# Fitting a nanobody to the helices of bacterioferritin

Let's begin with a tryptophan. It sits on a helix of bacterioferritin, a bacterial iron-storage protein, offering a broad aromatic face amid charged, polar and greasy neighbours. That patch is our target, and our binder is a nanobody. Every structure and binding outcome here is a model's prediction, and none is measured in the laboratory.

Here is the target: MRGNEAIIAYLNRYLAFELTGIKQYLLHSRSAADQGFSRLAEVQLEYSREEATHAARIMDRILFLEGVPTLVDMHPVELGQDALQQLGHDQRLVTEAIALLREGIAACEQVADFVSRDFLREMLDDEERHSHWIATQLDLAAKIGRQNYLQSQV

And here is the starting nanobody: EVQLVESGGGLVQPGGSLRLSCAASGRIFSIFILAWFRQAPGQEREFVAGITWRSDGSLYADSVRGRFTNSRDNSKNTLYLQMNSLRAEDTAVYYCAAIFPRRESGLEFLLYDTYWGQGTLVTVSS

In silico complex, binder last:
């Protein structure tokens, strides 16, 4: 199916964020596991896997629209010094992804690409849940202190 | 849901000791952290000490580390706080708090709910 060029270009822009998230959340998962924070590591691994599912769906949509997925414009991965700094970096990435998803949903609406709009809305729900989880961790750390929060994650 | 019954507050001189008790009942299996917070007049509630319920890990604020000690009695589902070497700045209402994970999706720990006891007053004064 020949797709709208602007939508294909958008999907490729968002794909770069998804590929960045896969790598960043995986790295932070393994860093947390290495430090013994197994609760934190398990959740971050699940978010990396969720991003992989999103990336595959975006690639499938681009191909269905007769576009070509691009992998050359990935964003740099940021490794924080400790697990709380890493959560802060993840919150920044998720916040940018939410903004880009809202832009894409509006663009798909304008050209009546309702299948792509629905796709992006489902991903927006997932990103909003991820943002909530990060905020909850940072809030708990503020309430009980950094070292106590990290100890609660063993 | 969960009920938290605090006891053990009172008046004590500087350098003295008190033991606080928090008896938990009801939905205790889901507790992530059972903790003590305190609030002095005009201040925000601050974390004092607590225990991770499943792993039995003790948590302490820096201001009380070495002076206050957690313990628990599993047969009574009670968290104790032994407060030694009390100082005037320890004067506050002490609240027991149960921190629960909140499930909103397929992930287990998306948010936390905190349930509070009624508080017990500790006064450290000569």
């Amino acid at each position: 199916m020949r797709g709208n060029e602007a939508i294909i270009a958008y999907l490729n822009r968002y794909l770069a964020f998804e590929l960045t998230g896969i790598k960043q959340y995986l790295l932070h998962s393994r860093s947390a596991a290495d430090q013994g924070f197994s609760r934190l590591a398990e959740v971050q691994l699940e978010y990396s896997r969720e991003e992989a599912t999103h990336a595959a769906r975006i690639m499938d949509r681009i191909l269905f629209l007769e576009g070509v997925p691009t992998l050359v414009d990935m964003h740099p991965v940021e490794l924080g010094q400790d697990a709380l700094q890493q959560l802060g970096h993840d919150q920044r990435l998720v916040t940018e992804a939410i903004a880009l998803l809202r832009e894409g949903i509006a663009a798909c609406e304008q050209v009546a690409d309702f299948v792509s709009r629905d796709f992006l809305r489902e991903m927006l729900d997932d990103e909003e849940r991820h943002s909530h989880w990060i905020a909850t961790q940072l809030d708990l750390a503020a309430k009980i202190g950094r070292q106590n929060y990290l100890q609660s994650q063993v | 849901e969960v009920q938290l019954v605090e006891s053990g507050g009172g008046l004590v001189q500087p350098g003295g000791s008190l033991r606080l008790s928090c008896a938990a009942s009801g939905r205790i299996f889901s507790i992530f952290i059972l903790a003590w917070f305190r609030q002095a007049p005009g201040q925000e509630r601050e974390f004092v000490a607590g225990i991770t319920w499943r792993s039995d890990g003790s948590l302490y604020a820096d201001s009380v580390r070495g002076r206050f000690t957690n313990s628990r009695d599993n047969s009574k589902n009670t968290l104790y706080l032994q407060m030694n070497s009390l100082r005037a700045e320890d004067t506050a209402v002490y609240y027991c708090a149960a921190i629960f994970p909140r499930r909103e999706s397929g992930l287990e720990f998306l948010l936390y709910d905190t349930y509070w006891g009624q508080g017990t007053l500790v006064t450290v004064s000569s």

Numbering runs sequentially along each chain, without an antibody scheme. The residues we change are always the binder's, and those they touch are the target's. Initially, the binder's CDR3 loop lies against R39, W133 and their neighbours, while CDR2 meets N148, Q151 and S152.

## 1. L59→R and T114→S

In CDR2, L59 rests on target N148 and Q151. In CDR3, T114 has no steady partner. Assessed by prediction, this mutant falls far below the starting design, with no reliable placement on the target. Trading a compact leucine for a long, charged side chain is the likelier cause.

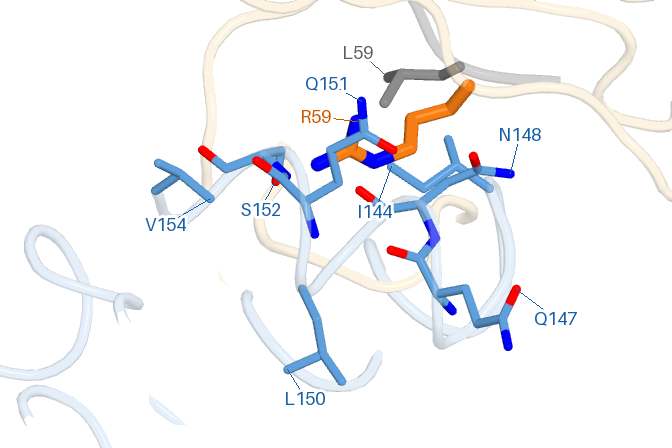
L59→R overlaid on the earlier pose near target N148 and Q151, with the old side chain gray, the new one orange and target residues blue. Each close-up shows one of several predicted models, with close polar atoms joined by dashes; a bond that most other predictions lack is treated as absent in the text.

## 2. L107→H, F109→D and L110→Y

These are all in CDR3: L107 touches target E46 and Y47, F109 touches R39, and L110 touches W133. The changes yield a binder predicted to grip more firmly, so we keep all three.

Y110 lies against R39 and V43, and its backbone hydrogen-bonds to Q137. H107 and D109 find no steady partners, and binder S105 lets go of R129. The tyrosine may anchor the loop, though we cannot credit it alone.

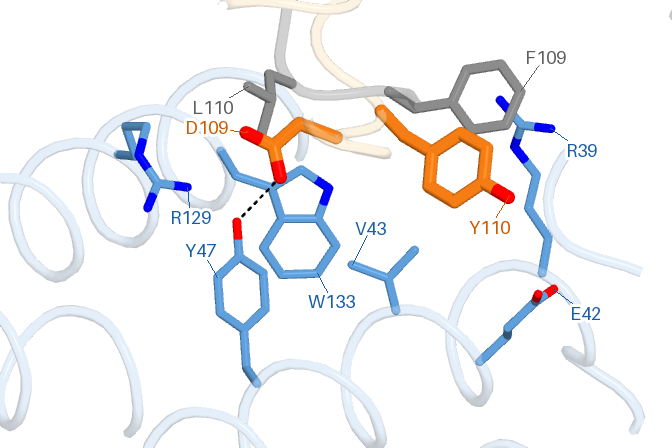
L110→Y and F109→D, with target R39, V43, Y47 and W133.

## 3. F32→Y, L59→Y and Y112→F

F32, in CDR1, touches target R39 and S152. L59 rests on N148 and Q151, and Y112, in CDR3, on T136 and L140. Predicted affinity drops sharply against the best design so far, and no trustworthy pose emerges. Crowding at 32 or 59, or the missing hydroxyl at 112, could be responsible.

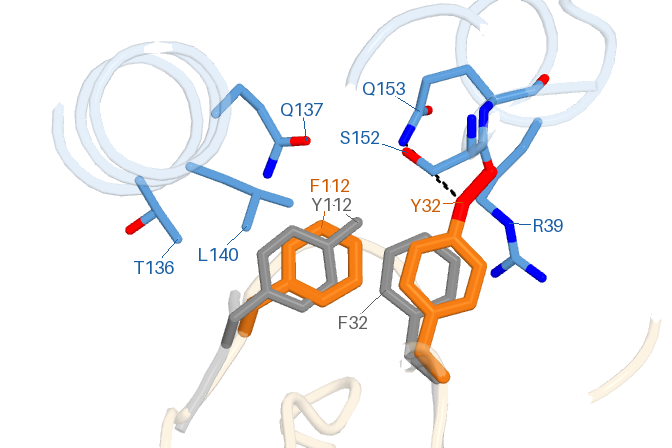
F32→Y and Y112→F, with target R39, T136, L140 and S152.

## 4. I33→H and Y110→T

I33, in CDR1, only grazes target I144 and S152, while Y110 covers R39 and V43 and bonds to Q137. When we examine computed binding, the result is a heavy loss, with no settled pose. Threonine probably cannot fill the ring's space, but the histidine is also a suspect.

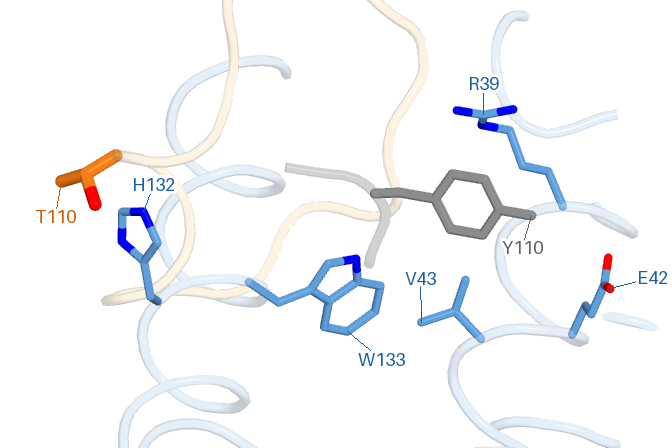
Y110→T overlaid on the earlier pose, near target R39, V43 and W133.

## 5. I33→H and T114→Y

Again I33 grazes target I144 and S152, and T114 now brushes K143. With these changes in place, the binder is predicted to do far worse than the best design so far, and cannot be placed confidently. I33→H is common to this mutant and the previous one, suggesting that a polar ring fits poorly there.

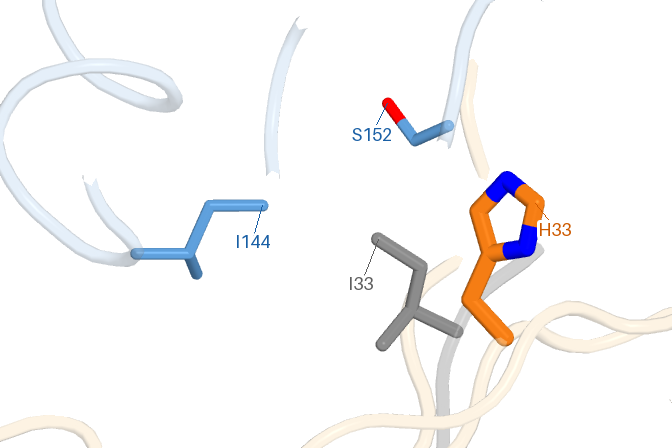
I33→H overlaid on the earlier pose, beside target I144 and S152.

## 6. E108→I and T114→Y

E108, in CDR3, has no steady contact, and T114 only brushes target K143. Assessed in the model, this mutant outperforms the best design so far by a wide margin. Both changes stay.

I108 settles against E42, V43 and E46, and Y114 against L140 and K143. Binder D109 now reaches Y47 and W133, and the Y110 backbone bonds to W133. Isoleucine plausibly helps by removing a negative charge near two target glutamates while covering a valine, and tyrosine reaches farther than threonine. We can't separate their shares, but I33→H now looks more responsible for mutant 5.

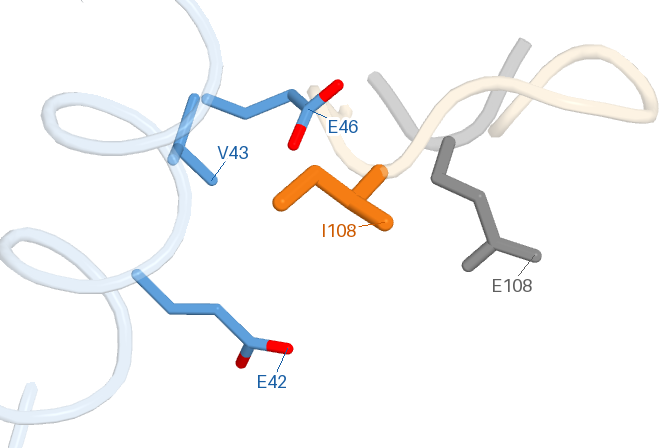
E108→I, with target E42, V43 and E46.

## 7. F32→W and L59→I

F32 touches target R39 and S152, and L59 touches N148 and Q151. The pair yields a binder predicted to hold on far less firmly. W32 keeps R39 but loses S152, while I59 keeps both partners. The larger ring or altered branching may fit poorly, but these contacts hardly explain so large a drop.

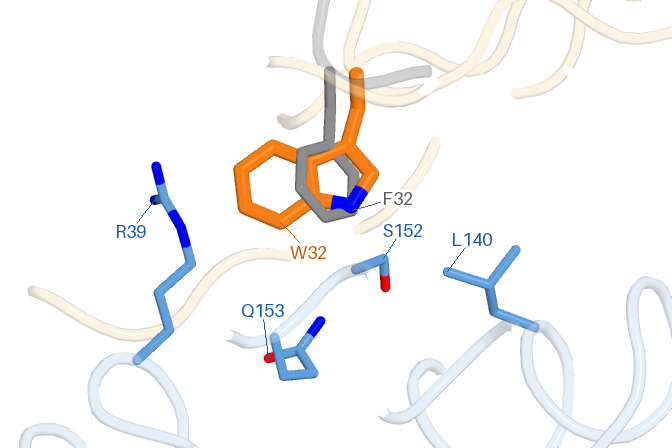
F32→W, with target R39 and S152.

## 8. F32→H and P101→E

We return to F32, against target R39 and S152, together with P101 in CDR3, which skims R39. Predicted affinity increases over the best design so far, and both changes carry forward.

H32 hydrogen-bonds to S152, and E101 forms a salt bridge with R39. Binder I99 gains L140 and Y110 packs against Q137, although Y112 loses a hydrogen bond to Q137. The likely logic is a division of labour: a small polar ring for the serine, a carboxylate for the arginine.

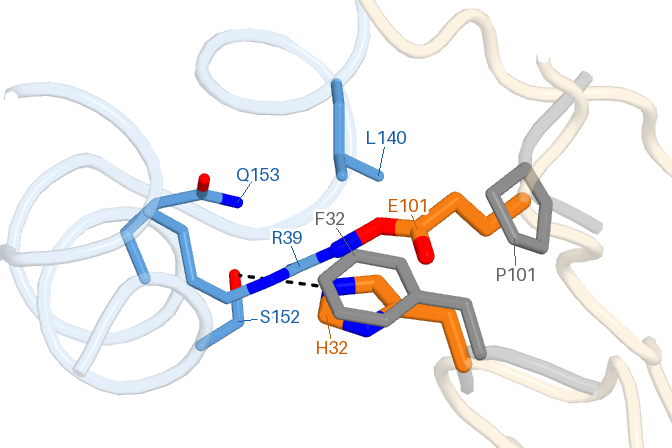
F32→H and P101→E, with target R39 and S152.

## 9. S58→T and L111→Y

The backbone of S58, in CDR2, bonds to target Q151. L111, in CDR3, lies across H132, W133 and T136. For computed binding, the result is rough parity, so we keep the existing design. T58 preserves the bond, as a backbone interaction allows. Y111 covers the same residues and adds a hydrogen bond to the R129 backbone, with no evident benefit.

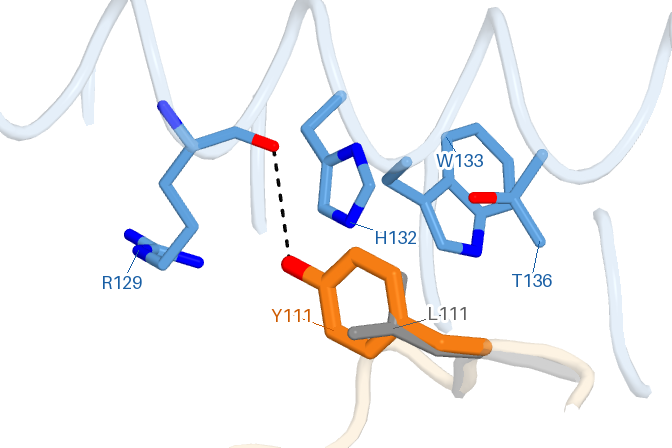
L111→Y, with target R129, H132, W133 and T136.

## 10. R54→N and L59→V

R54, in CDR2, sits near the like charge of target R39, and L59 rests on N148 and Q151. With both replaced, the binder is predicted to underperform the best design so far.

N54 bonds to the backbones of Q151 and V154, but V59 reaches only N148. Three binder residues lose hydrogen bonds: H32 to S152, S58 to Q151 and Y60 to N148. Although I33 gains contact with S152, this edge of the interface seems to loosen, perhaps outweighing any relief of repulsion.

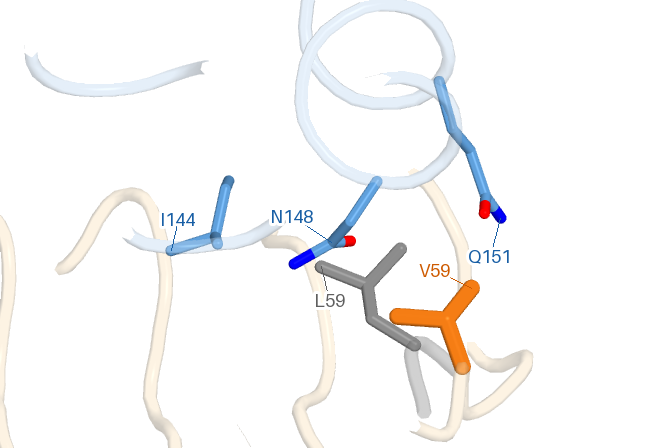
L59→V, with target I144, N148 and Q151.

## 11. G57→I, F100→V and R103→P

G57, in CDR2, lightly touches target Q151. In CDR3, F100 has no steady partner and R103 sits near the like-charged R39. Assessed computationally, the mutant trails the best design so far.

The pose shifts, putting I57 against A6, A9 and Y10, while V100 and P103 make no lasting contact. The greasy side chain may favor another patch, or the loop may need glycine's flexibility.

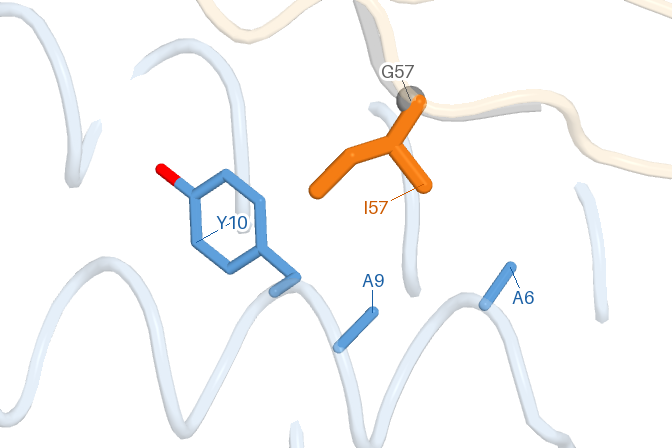
G57→I in an overlay of the two binders, with target A6, A9 and Y10.

## 12. T52→V and E104→I

T52, in CDR2, leans on target S152, and E104, in CDR3, has no steady partner. The changes yield a binder expected to grip about as firmly, and neither is kept. V52 still touches S152, suggesting that shape matters more here than the hydroxyl. I104 finds nothing to cover.

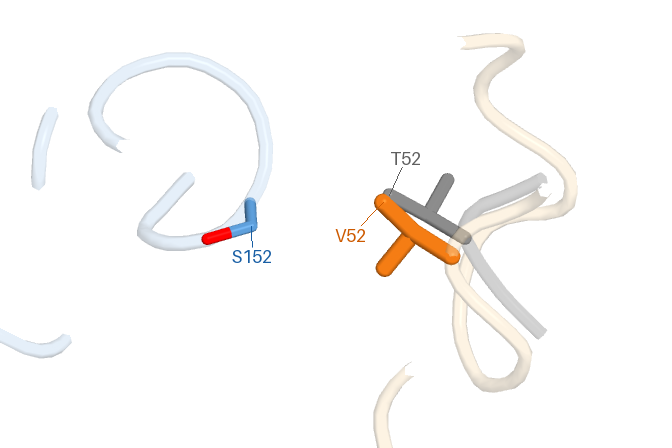
T52→V, beside target S152.

## 13. G57→I and L111→Y

G57 skims target Q151, and L111 spans H132, W133 and T136. Predicted affinity decreases relative to the best design so far. The pose shifts again, with I57 on A6, A9 and Y10 and Y111 left without a steady partner. Since mutant 9 tolerates Y111, suspicion falls on I57.

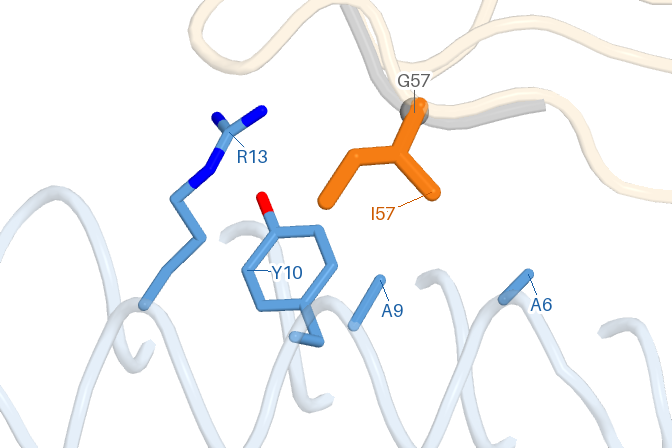
G57→I in an overlay of the two binders, with target A6, A9, Y10 and R13.

## 14. L59→T, Y110→K and Y112→W

L59 rests on target N148 and Q151. Y110 touches R39, V43 and Q137, with backbone bonds to W133 and Q137. Y112 covers T136, Q137 and L140, and both tyrosines hydrogen-bond to Q153. In modelled binding, the result is a large loss, with no dependable pose. Both hydroxyls disappear, and lysine would bring positive charge near R39, but any of the three changes could contribute.

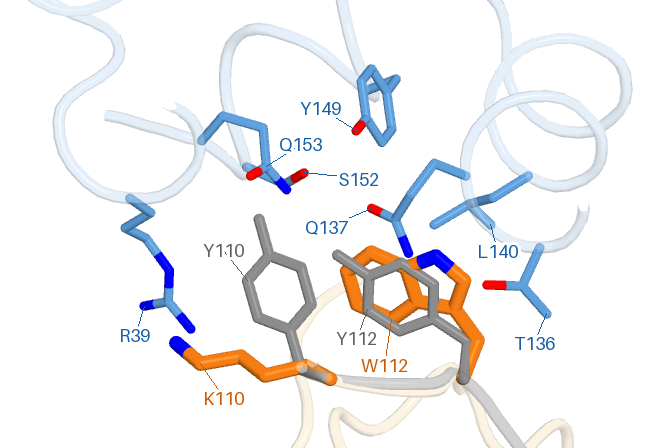
Y110→K and Y112→W, with target R39, Q137, L140 and Q153.

## 15. G57→I and R103→P

G57 brushes target Q151, and R103 lies close to R39. With these two changes, the binder is predicted to fall short of the best design so far. P103 has no steady contact, and I57 once more meets A6, A9 and Y10 in a different pose. That shift follows G57→I whatever accompanies it, making it the probable cause.

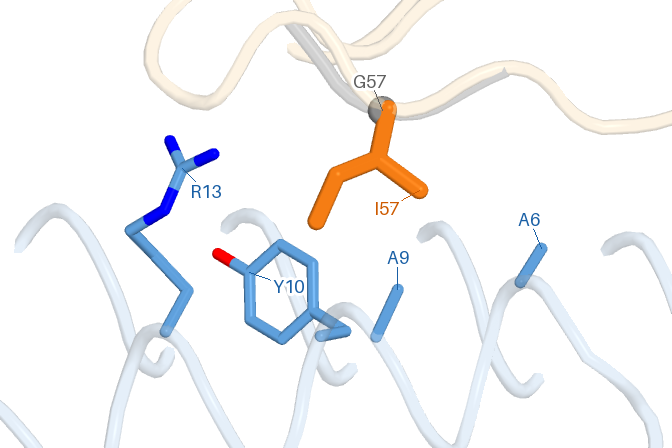
G57→I in an overlay of the two binders, near target A6, A9, Y10 and R13.

## 16. S55→T and L111→Y

S55, in CDR2, has no steady partner, while L111 covers target H132, W133 and T136. Assessed by prediction, this mutant performs like the best design so far, which we retain. T55 stays disengaged. Y111 keeps leucine's partners and bonds to the R129 backbone, perhaps merely replacing a bond to water.

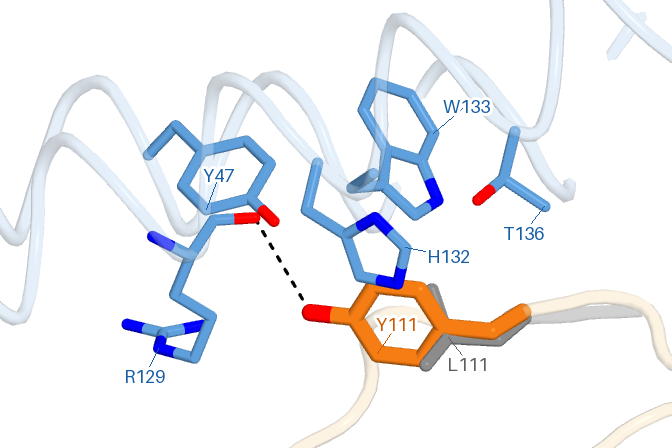
L111→Y, with target R129, H132, W133 and T136.

## 17. D56→G and L111→Y

D56, in CDR2, makes no lasting contact, and L111 lies on target H132, W133 and T136. The pair yields a predicted grip about equal to that of the best design so far, so neither is adopted. G56 gains no partner, and Y111 covers the same patch without the extra bond. Leucine apparently suffices.

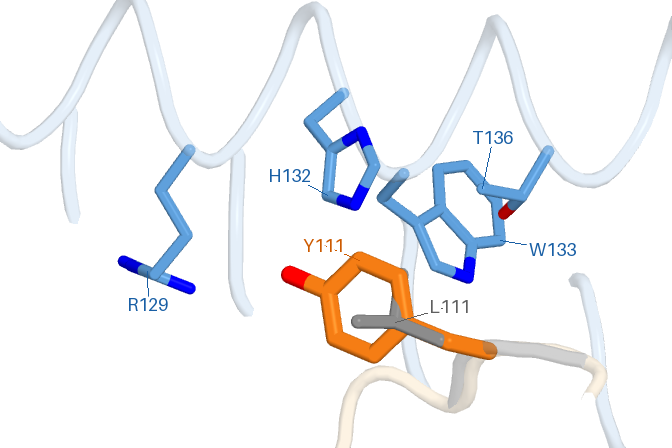
L111→Y, against target H132, W133 and T136.

## What this target wants

The best design overall is mutant 8, predicted to bind far better than the start. It carries F32→H, P101→E, L107→H, E108→I, F109→D, L110→Y and T114→Y.

Here is its sequence: EVQLVESGGGLVQPGGSLRLSCAASGRIFSIHILAWFRQAPGQEREFVAGITWRSDGSLYADSVRGRFTNSRDNSKNTLYLQMNSLRAEDTAVYYCAAIFERRESGHIDYLYDYYWGQGTLVTVSS

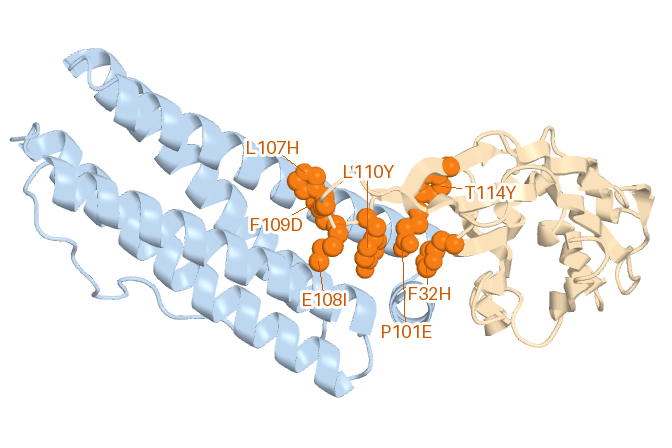
The final complex, with the target pale blue, the binder pale orange and the side chains that differ from the start as orange spheres.

The predictions favor a CDR3 that covers the helices with hydrophobic and aromatic side chains. That means isoleucine at 108 against target V43, leucine or tyrosine at 111 against W133, and tyrosine at 114 against L140 and K143. Tyrosines at 110 and 112 both pack and hydrogen-bond to Q153.

They also favor matched polar partners. Binder E101 pairs with target R39, and H32 bonds to S152. In the final model, D109 pairs with R129 and bonds to Y47, while H107 also bonds to R129. Around CDR2, the preference is for glycine at 57, leucine at 59, and intact backbone bonds from 58 and 60 to target Q151 and N148.

Because changes come in groups, the cautions are inferences. The predictions argue against larger rings at 32, histidine at 33, isoleucine at 57, and replacing L59, Y110 or Y112. And an added contact counts for little in these models if the surrounding interface loosens to make it.